Mutating a minibinder against deoxyribose-phosphate aldolase

The target is deoxyribose-phosphate aldolase from Bacteroidota, or possibly one domain of it.

Target sequence: MLLHPYIDHTCLSPTAPTSAIKQLCEEAQTYHLHAVCVHGCYVALARNFLHESSVAIAAVVGFPLGAMTQEMKVAEAKDCIVHGCTEIDMVINLGFVKSGLIDLVVKEVAEVKAAIKSNTLKVILETGHLNPKELEILCQKLPETGADYLKTSTGFGPRGAALEDIKTMKAIVGSNMKIKASGGIKDYHSALEFIQAGASRIGTSSGVAIVTHKPQL

The starting binder has 93 residues: GDDDLDPLSEEERDEEVLELFQFGRSLGVLQKVKADDFLSYFNLFAEDPDMSAERAFEFAAEYFLGDHAKEKFASDDDYEAFRDAFEKLLRRR

Co-folded model of the target and the binder:
């Protein structure tokens, strides 16, 4: 099965040089991957390397800790849109989740979504930090914000994507939100398992390996 | 039905895909999309027998028009006409 349309081709190393962003964009164009996923400082550069390509740019916001003020996450998201991205992957305030301040988490997501209008918002939950009740209540409440995706992991947290998390998220949100699986997804079979569990997008630095997968003899 | 038509040759398909592209532009969408980009993306799905025409259209719409692709059309009828044309052509792969 083709996996090209599922792939957000990702480069988020804190030491990633501009040459890595160039290669990322060239690969995404060559293989018709859905998007590149980059830090905000690289949005304009990625836009330039992608030129007239339809490959989208996703930018991370509040990343990876989620420990910024609502106002600064809103400003960061708007800045990324101005520089040429159409998708925002924002991290929730995990400290507020642990404090039981779920209404503040939901309000922040709604404000970021309102600020970016018709652009895509993916909400990174960092599921490796959540207990089952926290995951459940976030999945129940976040669809009301107008956000487009729930996203599992930053890739910098205590673990990557887990099939159980995708199944739980899908069971709760149904068709009201889409799901992006991310963190530790490095091969075709793993990506396919997450898609079959309910993911509509895969965040990975291994997009070329996934889409050029060949069966063994 | 149209689903029973014989498969197209690559050359015939490319011609019809370019006509589909122009149809999309006539509906006010795809104005910022390169014809070659549309053609190569369509042909990606044409070479995958496991990809349904319906799913391929959903991916193409998202790729070229974004998550809210239906809203980019002037009417639901225009969206459905473009979707139906895309799916019919892909079923002939």
């Amino acid at each position: 099965m083709l996996l090209h349309p599922y792939i957000d081709h990702t480069c988020l190393s804190p030491t990633a040089p501009t040459s890595a962003i160039k290669q990322l964009c060239e690969e995404a164009q060559t293989y018709h991957l859905h998007a590149v996923c980059v830090h905000g400082c690289y949005v304009a550069l990625a836009r330039n390397f992608l030129h007239e390509s339809s490959v989208a740019i996703a930018a991370v916001v509040g990343f990876p800790l989620g420990a910024m003020t609502q106002e600064m996450k809103v400003a960061e998201a708007k800045d990324c849109i101005v520089h040429g991205c159409t998708e925002i992957d924002m991290v929730i305030n995990l400290g507020f989740v642990k404090s039981g301040l779920i209404d503040l988490v939901v309000k922040e997501v709604a404000e970021v979504k309102a600020a970016i209008k018709s652009n895509t918002l993916k909400v990174i939950l960092e599921t490796g930090h959540l207990n089952p009740k926290e995951l459940e209540i976030l999945c129940q409440k976040l669809p009301e914000t107008g956000a487009d995706y729930l996203k599992t992991s930053t890739g910098f947290g205590p673990r990557g994507a887990a099939l159980e998390d995708i199944k739980t998220m899908k069971a709760i949100v149904g068709s009201n939100m889409k799901i992006k699986a991310s963190g530790g997804i490095k091969d075709y079979h793993s990506a396919l398992e997450f898609i079959q569990a309910g993911a509509s997008r895969i965040g990975t630095s291994s997009g070329v390996a996934i889409v050029t997968h060949k069966p063994q003899l | 039905g149209d689903d029973d038509l014989d498969p197209l040759s690559e050359e015939e398909r490319d011609e019809e895909v370019l006509e589909l592209f122009q149809f999309g532009r006539s509906l006010g969408v795809l104005q910022k999309v390169k014809a070659d980009d549309f053609l190569s993306y369509f042909n990606l799905f044409a070479e995958d027998p496991d990809m349904s025409a319906e799913r391929a259209f959903e991916f193409a719409a998202e790729y070229f028009l974004g998550d809210h692709a239906k809203e980019k059309f002037a009417s639901d009828d225009d969206y459905e006409a473009f979707r139906d044309a895309f799916e019919k052509l892909l079923r002939r792969r």

The site spans the target's L2 to Y6, the loops at H32 to H34 and E52 to V55, and a polar patch including T120, D148, Y149 and R201. Every structure and binding verdict here comes from computation rather than experiment. Each round mutates the binder and compares it with the running best, initially the starting design.

Q: Does L44A make the binder stick better to the target?

A: No, predicted binding is far worse. L44, in the binder's second helix, rests against target L2, H4 and H32, whereas alanine only grazes L2 and H4. Binder E62 also leaves target H34. Leucine probably fills a space that a methyl group cannot, and it stays.

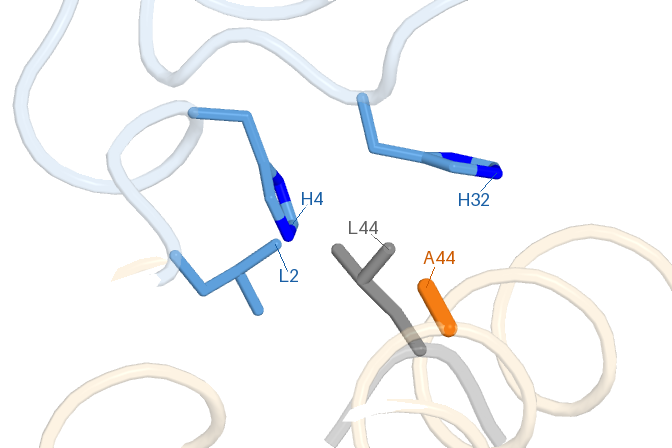
L44A beside target L2, H4 and H32, with the old side chain gray, the new one orange and target residues blue. The close-ups each come from a single predicted structure, whose polar contacts are dashed; the description keeps to bonds found in a majority of the models.

Q: Is F64M an upgrade or a downgrade?

A: A large predicted downgrade. F64, in the binder's third helix, lies against target S54, while methionine finds no lasting contact. Binder E62 and Y63 both lose target H34, and E62 loses its salt bridge to target R201. A rigid ring may steady this helix better than a flexible chain, and F64 is kept.

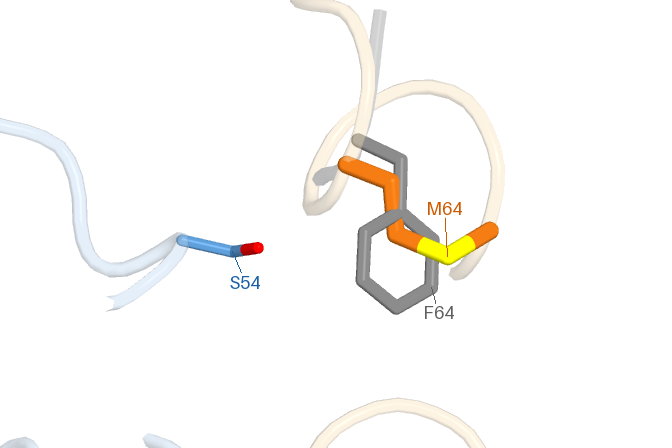
F64M near target S54.

Q: A quick check on M51V+Y63L+D67Y: gain, loss or wash?

A: A heavy predicted loss, with no reliable placement of the binder. Beforehand, loop residue M51 touches target L2, helical Y63 covers target H34, S54 and V55, and loop residue D67 hydrogen-bonds to target T120. The blame cannot be assigned to one mutation, and none is kept.

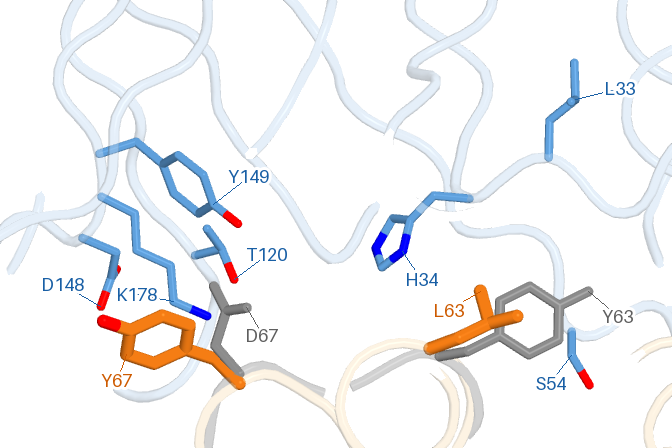
D67Y and Y63L near target H34, S54, T120 and D148.

Q: Is Y63R harmful or helpful?

A: Helpful, according to the prediction. Arginine gives up tyrosine's contact with target H34 but still lies along S54 and V55, adding hydrogen bonds to S54 and the backbone of target L33. Its long stem and hydrogen-donating tip seem to suit the oxygen atoms of these loops. The Y63R design becomes the running best.

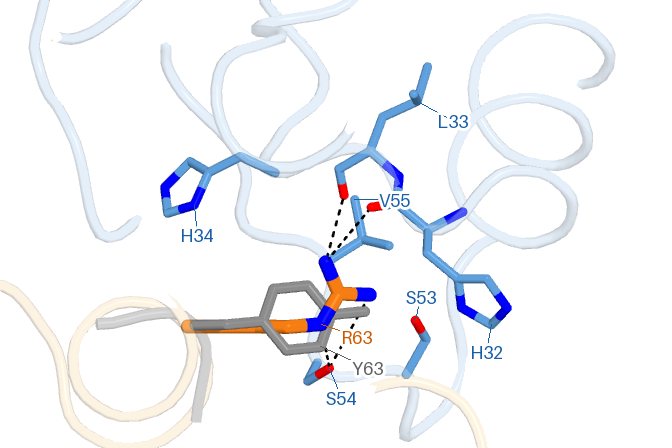
Y63R among target L33, H34, S54 and V55.

Q: Before K88R goes on the order sheet, does it hurt binding?

A: No, it is predicted to be essentially neutral. Position 88, in the binder's fourth helix, has no stable target contact with either positive side chain. Binder D37 settles against target S54, without evident benefit. The running best is unchanged.

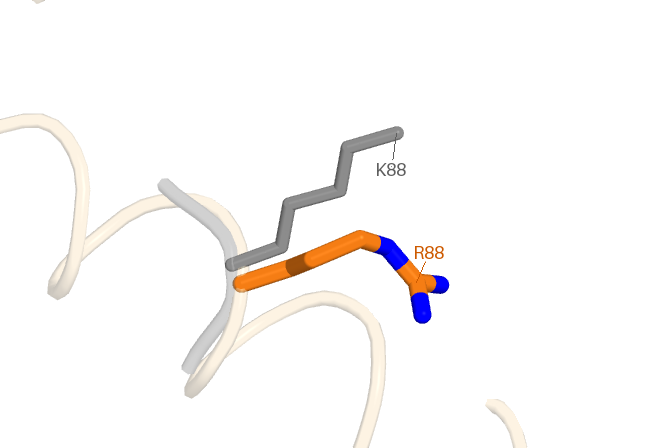
K88R, with no target residue close enough to draw.

Q: Should D48S+F59Q+F64I be considered a gain-of-binding variant?

A: No, it fares far worse in the prediction and has no trustworthy bound arrangement. It replaces binder D48, a loop residue hydrogen-bonded to the backbone of target L2, along with the third helix's rings against target P5 and Y6 (F59) and S54 (F64). Losing aromatic surface is a plausible cause, though this round isolates nothing. All are discarded.

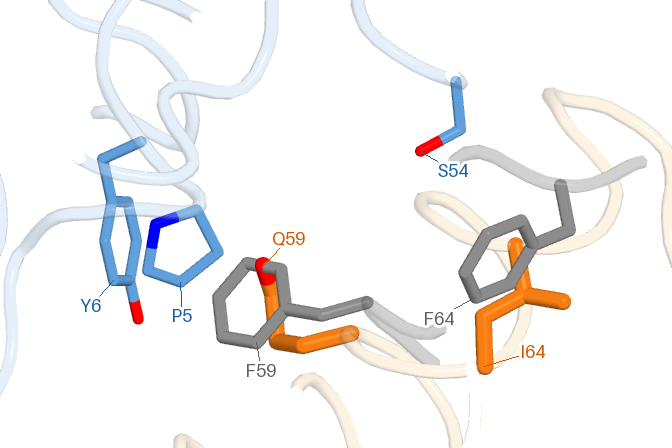
F59Q and F64I near target P5, Y6 and S54.

Q: Does D37A+F45I+F59D improve the binder's hold?

A: No, modelled binding is much worse, and the binder's position is uncertain. In its second helix, D37 originally hydrogen-bonds to target S54, and F45 leans on target L2 and P5. F59D puts a charge where a ring meets target P5 and Y6, which could be costly, but the effects cannot be separated. The running best stands.

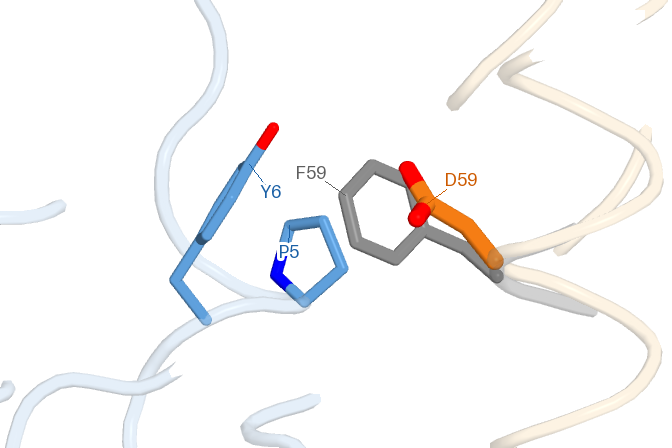
F59D beside target P5 and Y6.

Q: Would F64H be an upgrade or a downgrade?

A: Neither; the prediction is a sideways move. Histidine hydrogen-bonds to target S54, where phenylalanine simply rests against it. Meanwhile binder D37 and R63 each lose a hydrogen bond to S54, and binder D48 loses its bond to target L2. Set beside methionine, this suggests that a flat ring matters more here than greasiness. F64 remains.

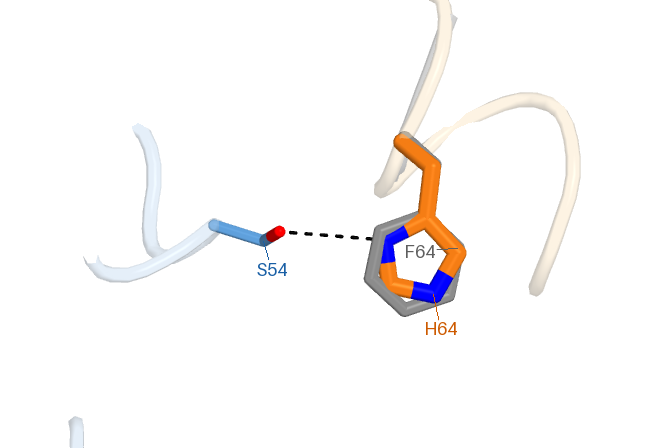
F64H next to target S54.

Q: And M51I: gain, loss or wash?

A: A predicted gain. In the binder's loop, isoleucine only brushes target L2, which methionine contacts more fully. Binder D48 also lets go of L2, while binder D37 gains contact with target S54. These contacts do not explain the improvement, though a branched side chain might stiffen the loop. M51I joins Y63R in the running best.

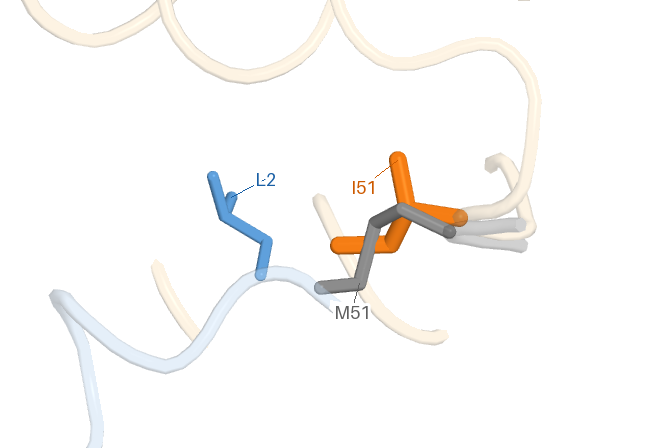
M51I beside target L2.

Q: Is D37Q helpful or harmful?

A: Harmful, the model suggests. Aspartate hydrogen-bonds to the side chain and backbone of target S54. The longer glutamine keeps the backbone bond and reaches target S53 and the E52 backbone, but drops the bond to the serine side chain. Binder R55 loses its hydrogen bond to target Y6, although binder D48 and I51 regain target L2. The short acid seems the better fit and stays.

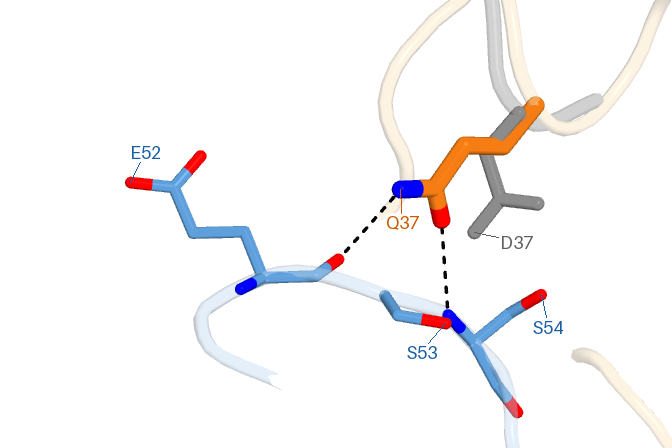
D37Q near target E52, S53 and S54.

Q: Before ordering D36S, should I expect it to hurt binding?

A: No, it is computed to be about neutral. Although it neighbors D37 in the binder's second helix, position 36 makes no persistent target contact as aspartate or serine. That probably explains the indifference, and the mutation is not carried forward.

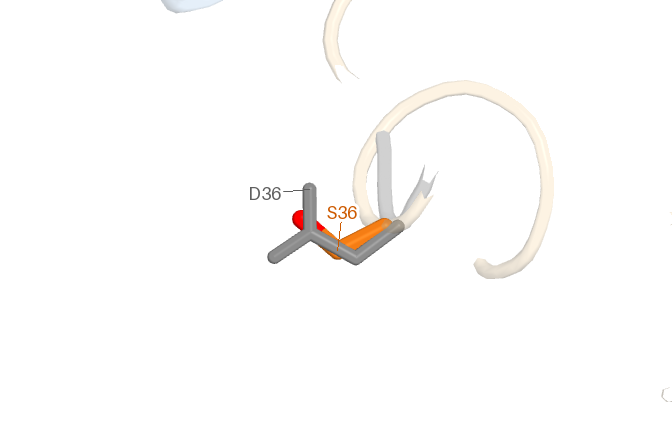
D36S, with no target residue within drawing range.

Q: Does E62S count as a gain-of-binding variant?

A: No, predicted binding holds about level. E62, in the binder's third helix, touches target H34, hydrogen-bonds to Y149 and forms a salt bridge with R201. Serine scarcely reaches H34 and R201. However, binder D67 now pairs with R201 and moves away from the like-charged target D148, which may compensate. The running best keeps E62.

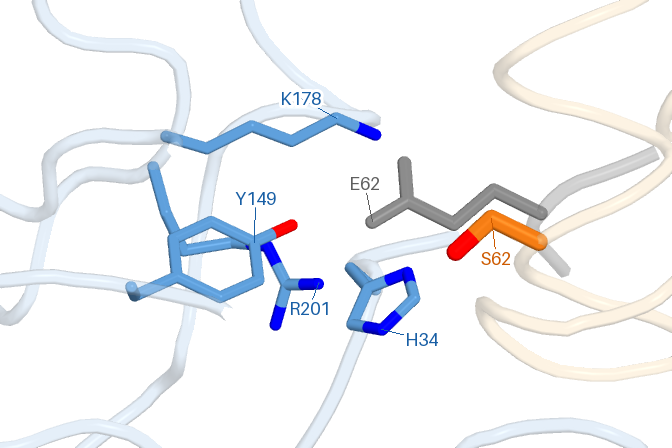
E62S near target H34, Y149, K178 and R201.

Q: Does R63Y make the binder stick better?

A: No, predicted binding is worse. Tyrosine recovers contact with target H34 but forfeits the hydrogen bonds to target S54 and the L33 backbone. Binder L44 also slips off target H32. The reversal agrees with round 4 and supports a role for arginine's hydrogen bonding, so R63 stays.

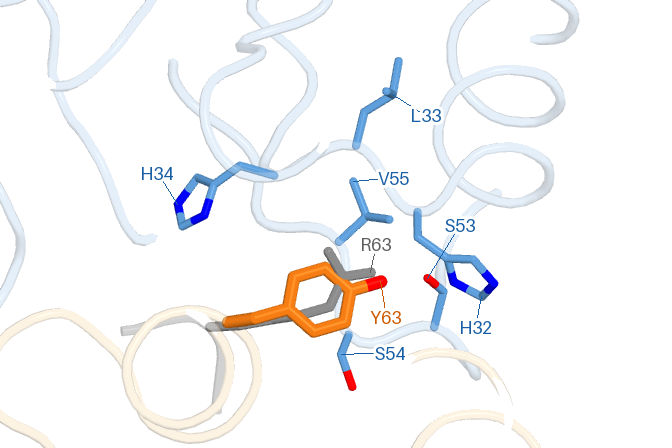
R63Y among target L33, H34, S54 and V55.

Q: Is R63K an upgrade or a downgrade?

A: A steep downgrade in the prediction. Lysine retains the bond to the target's L33 backbone and still touches S54, but loses the S54 hydrogen bond and contact with V55. Binder D48 recovers target L2 without rescuing the design. Positive charge alone seems insufficient: lysine has neither arginine's broad, flat tip nor tyrosine's ring. R63 is retained.

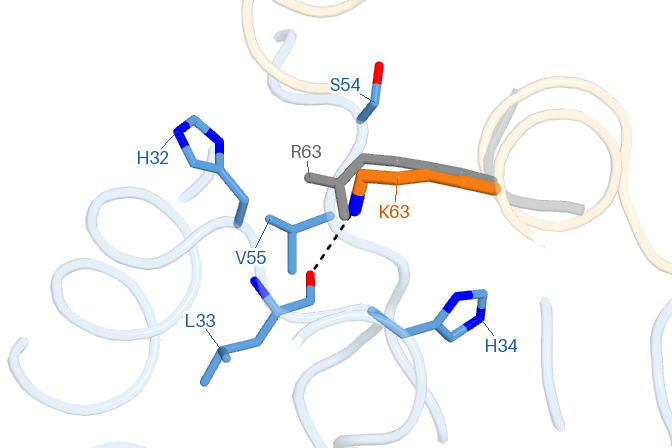
R63K near target L33, S54 and V55.

Q: What about F45I+D50E+E62S: gain, loss or wash?

A: A computed gain, and all of them enter the running best. Binder I45 meets target L2 and P5 more lightly than phenylalanine does, loop residue E50 just reaches target M1, and S62 gives up glutamate's bonds to target Y149 and R201. Binder D48 and I51 close in on target L2, and binder D67 escapes target D148, although R63 loses target V55. Better seating around L2 may help, but no single mutation earns the credit. E62S alone is neutral, and F45I otherwise appears only in round 7's unfavorable combination.

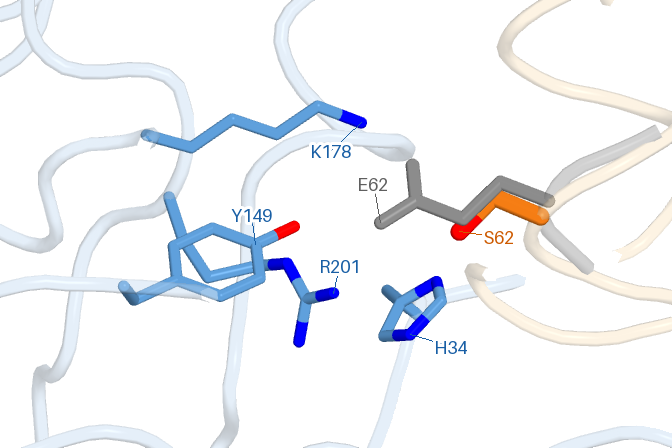
E62S beside target H34, Y149, K178 and R201.

The overall best design carries F45I+D50E+M51I+E62S+Y63R. Its interface is modelled with confidence, and it is predicted to bind far better than the start.

Final sequence: GDDDLDPLSEEERDEEVLELFQFGRSLGVLQKVKADDFLSYFNLIAEDPEISAERAFEFAASRFLGDHAKEKFASDDDYEAFRDAFEKLLRRR

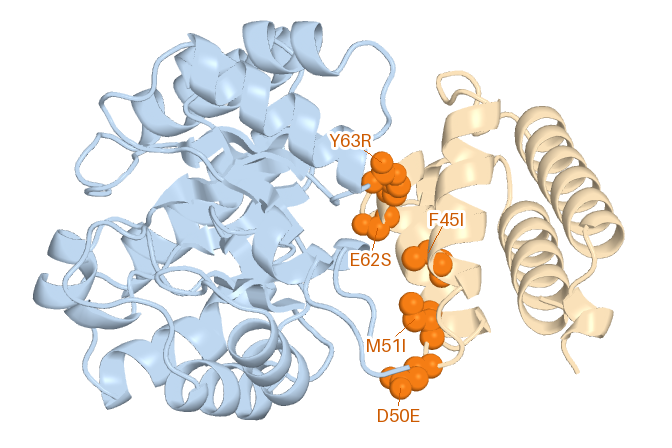
The final complex, with the target pale blue, the binder pale orange and side chains that differ from the start shown as orange spheres.

For this target, the predictions favor a binder with nonpolar cover over the target's N-terminal stretch. Binder L44 supplies bulk against target L2, H4 and H32, and isoleucine is preferred to methionine at binder position 51. Binder F59 covers target P5 and Y6, and binder D48 bonds to the L2 backbone, though neither is tested alone.

Around target S54, they favor a short acid at binder position 37, a ring at 64 (phenylalanine or histidine), and arginine at 63 reaching the target's L33 backbone. Binder E62 appears dispensable, perhaps because binder D67 can take over, pairing with target K178 and R201 in the final model. Binder positions 36 and 88 tolerate the swaps tried.

The changes to avoid, on these predictions, are alanine at binder position 44, methionine at 64, glutamine at 37, and tyrosine or especially lysine at 63. Replacing several contacting residues together is also risky, particularly when the set removes a ring from the binder's third helix.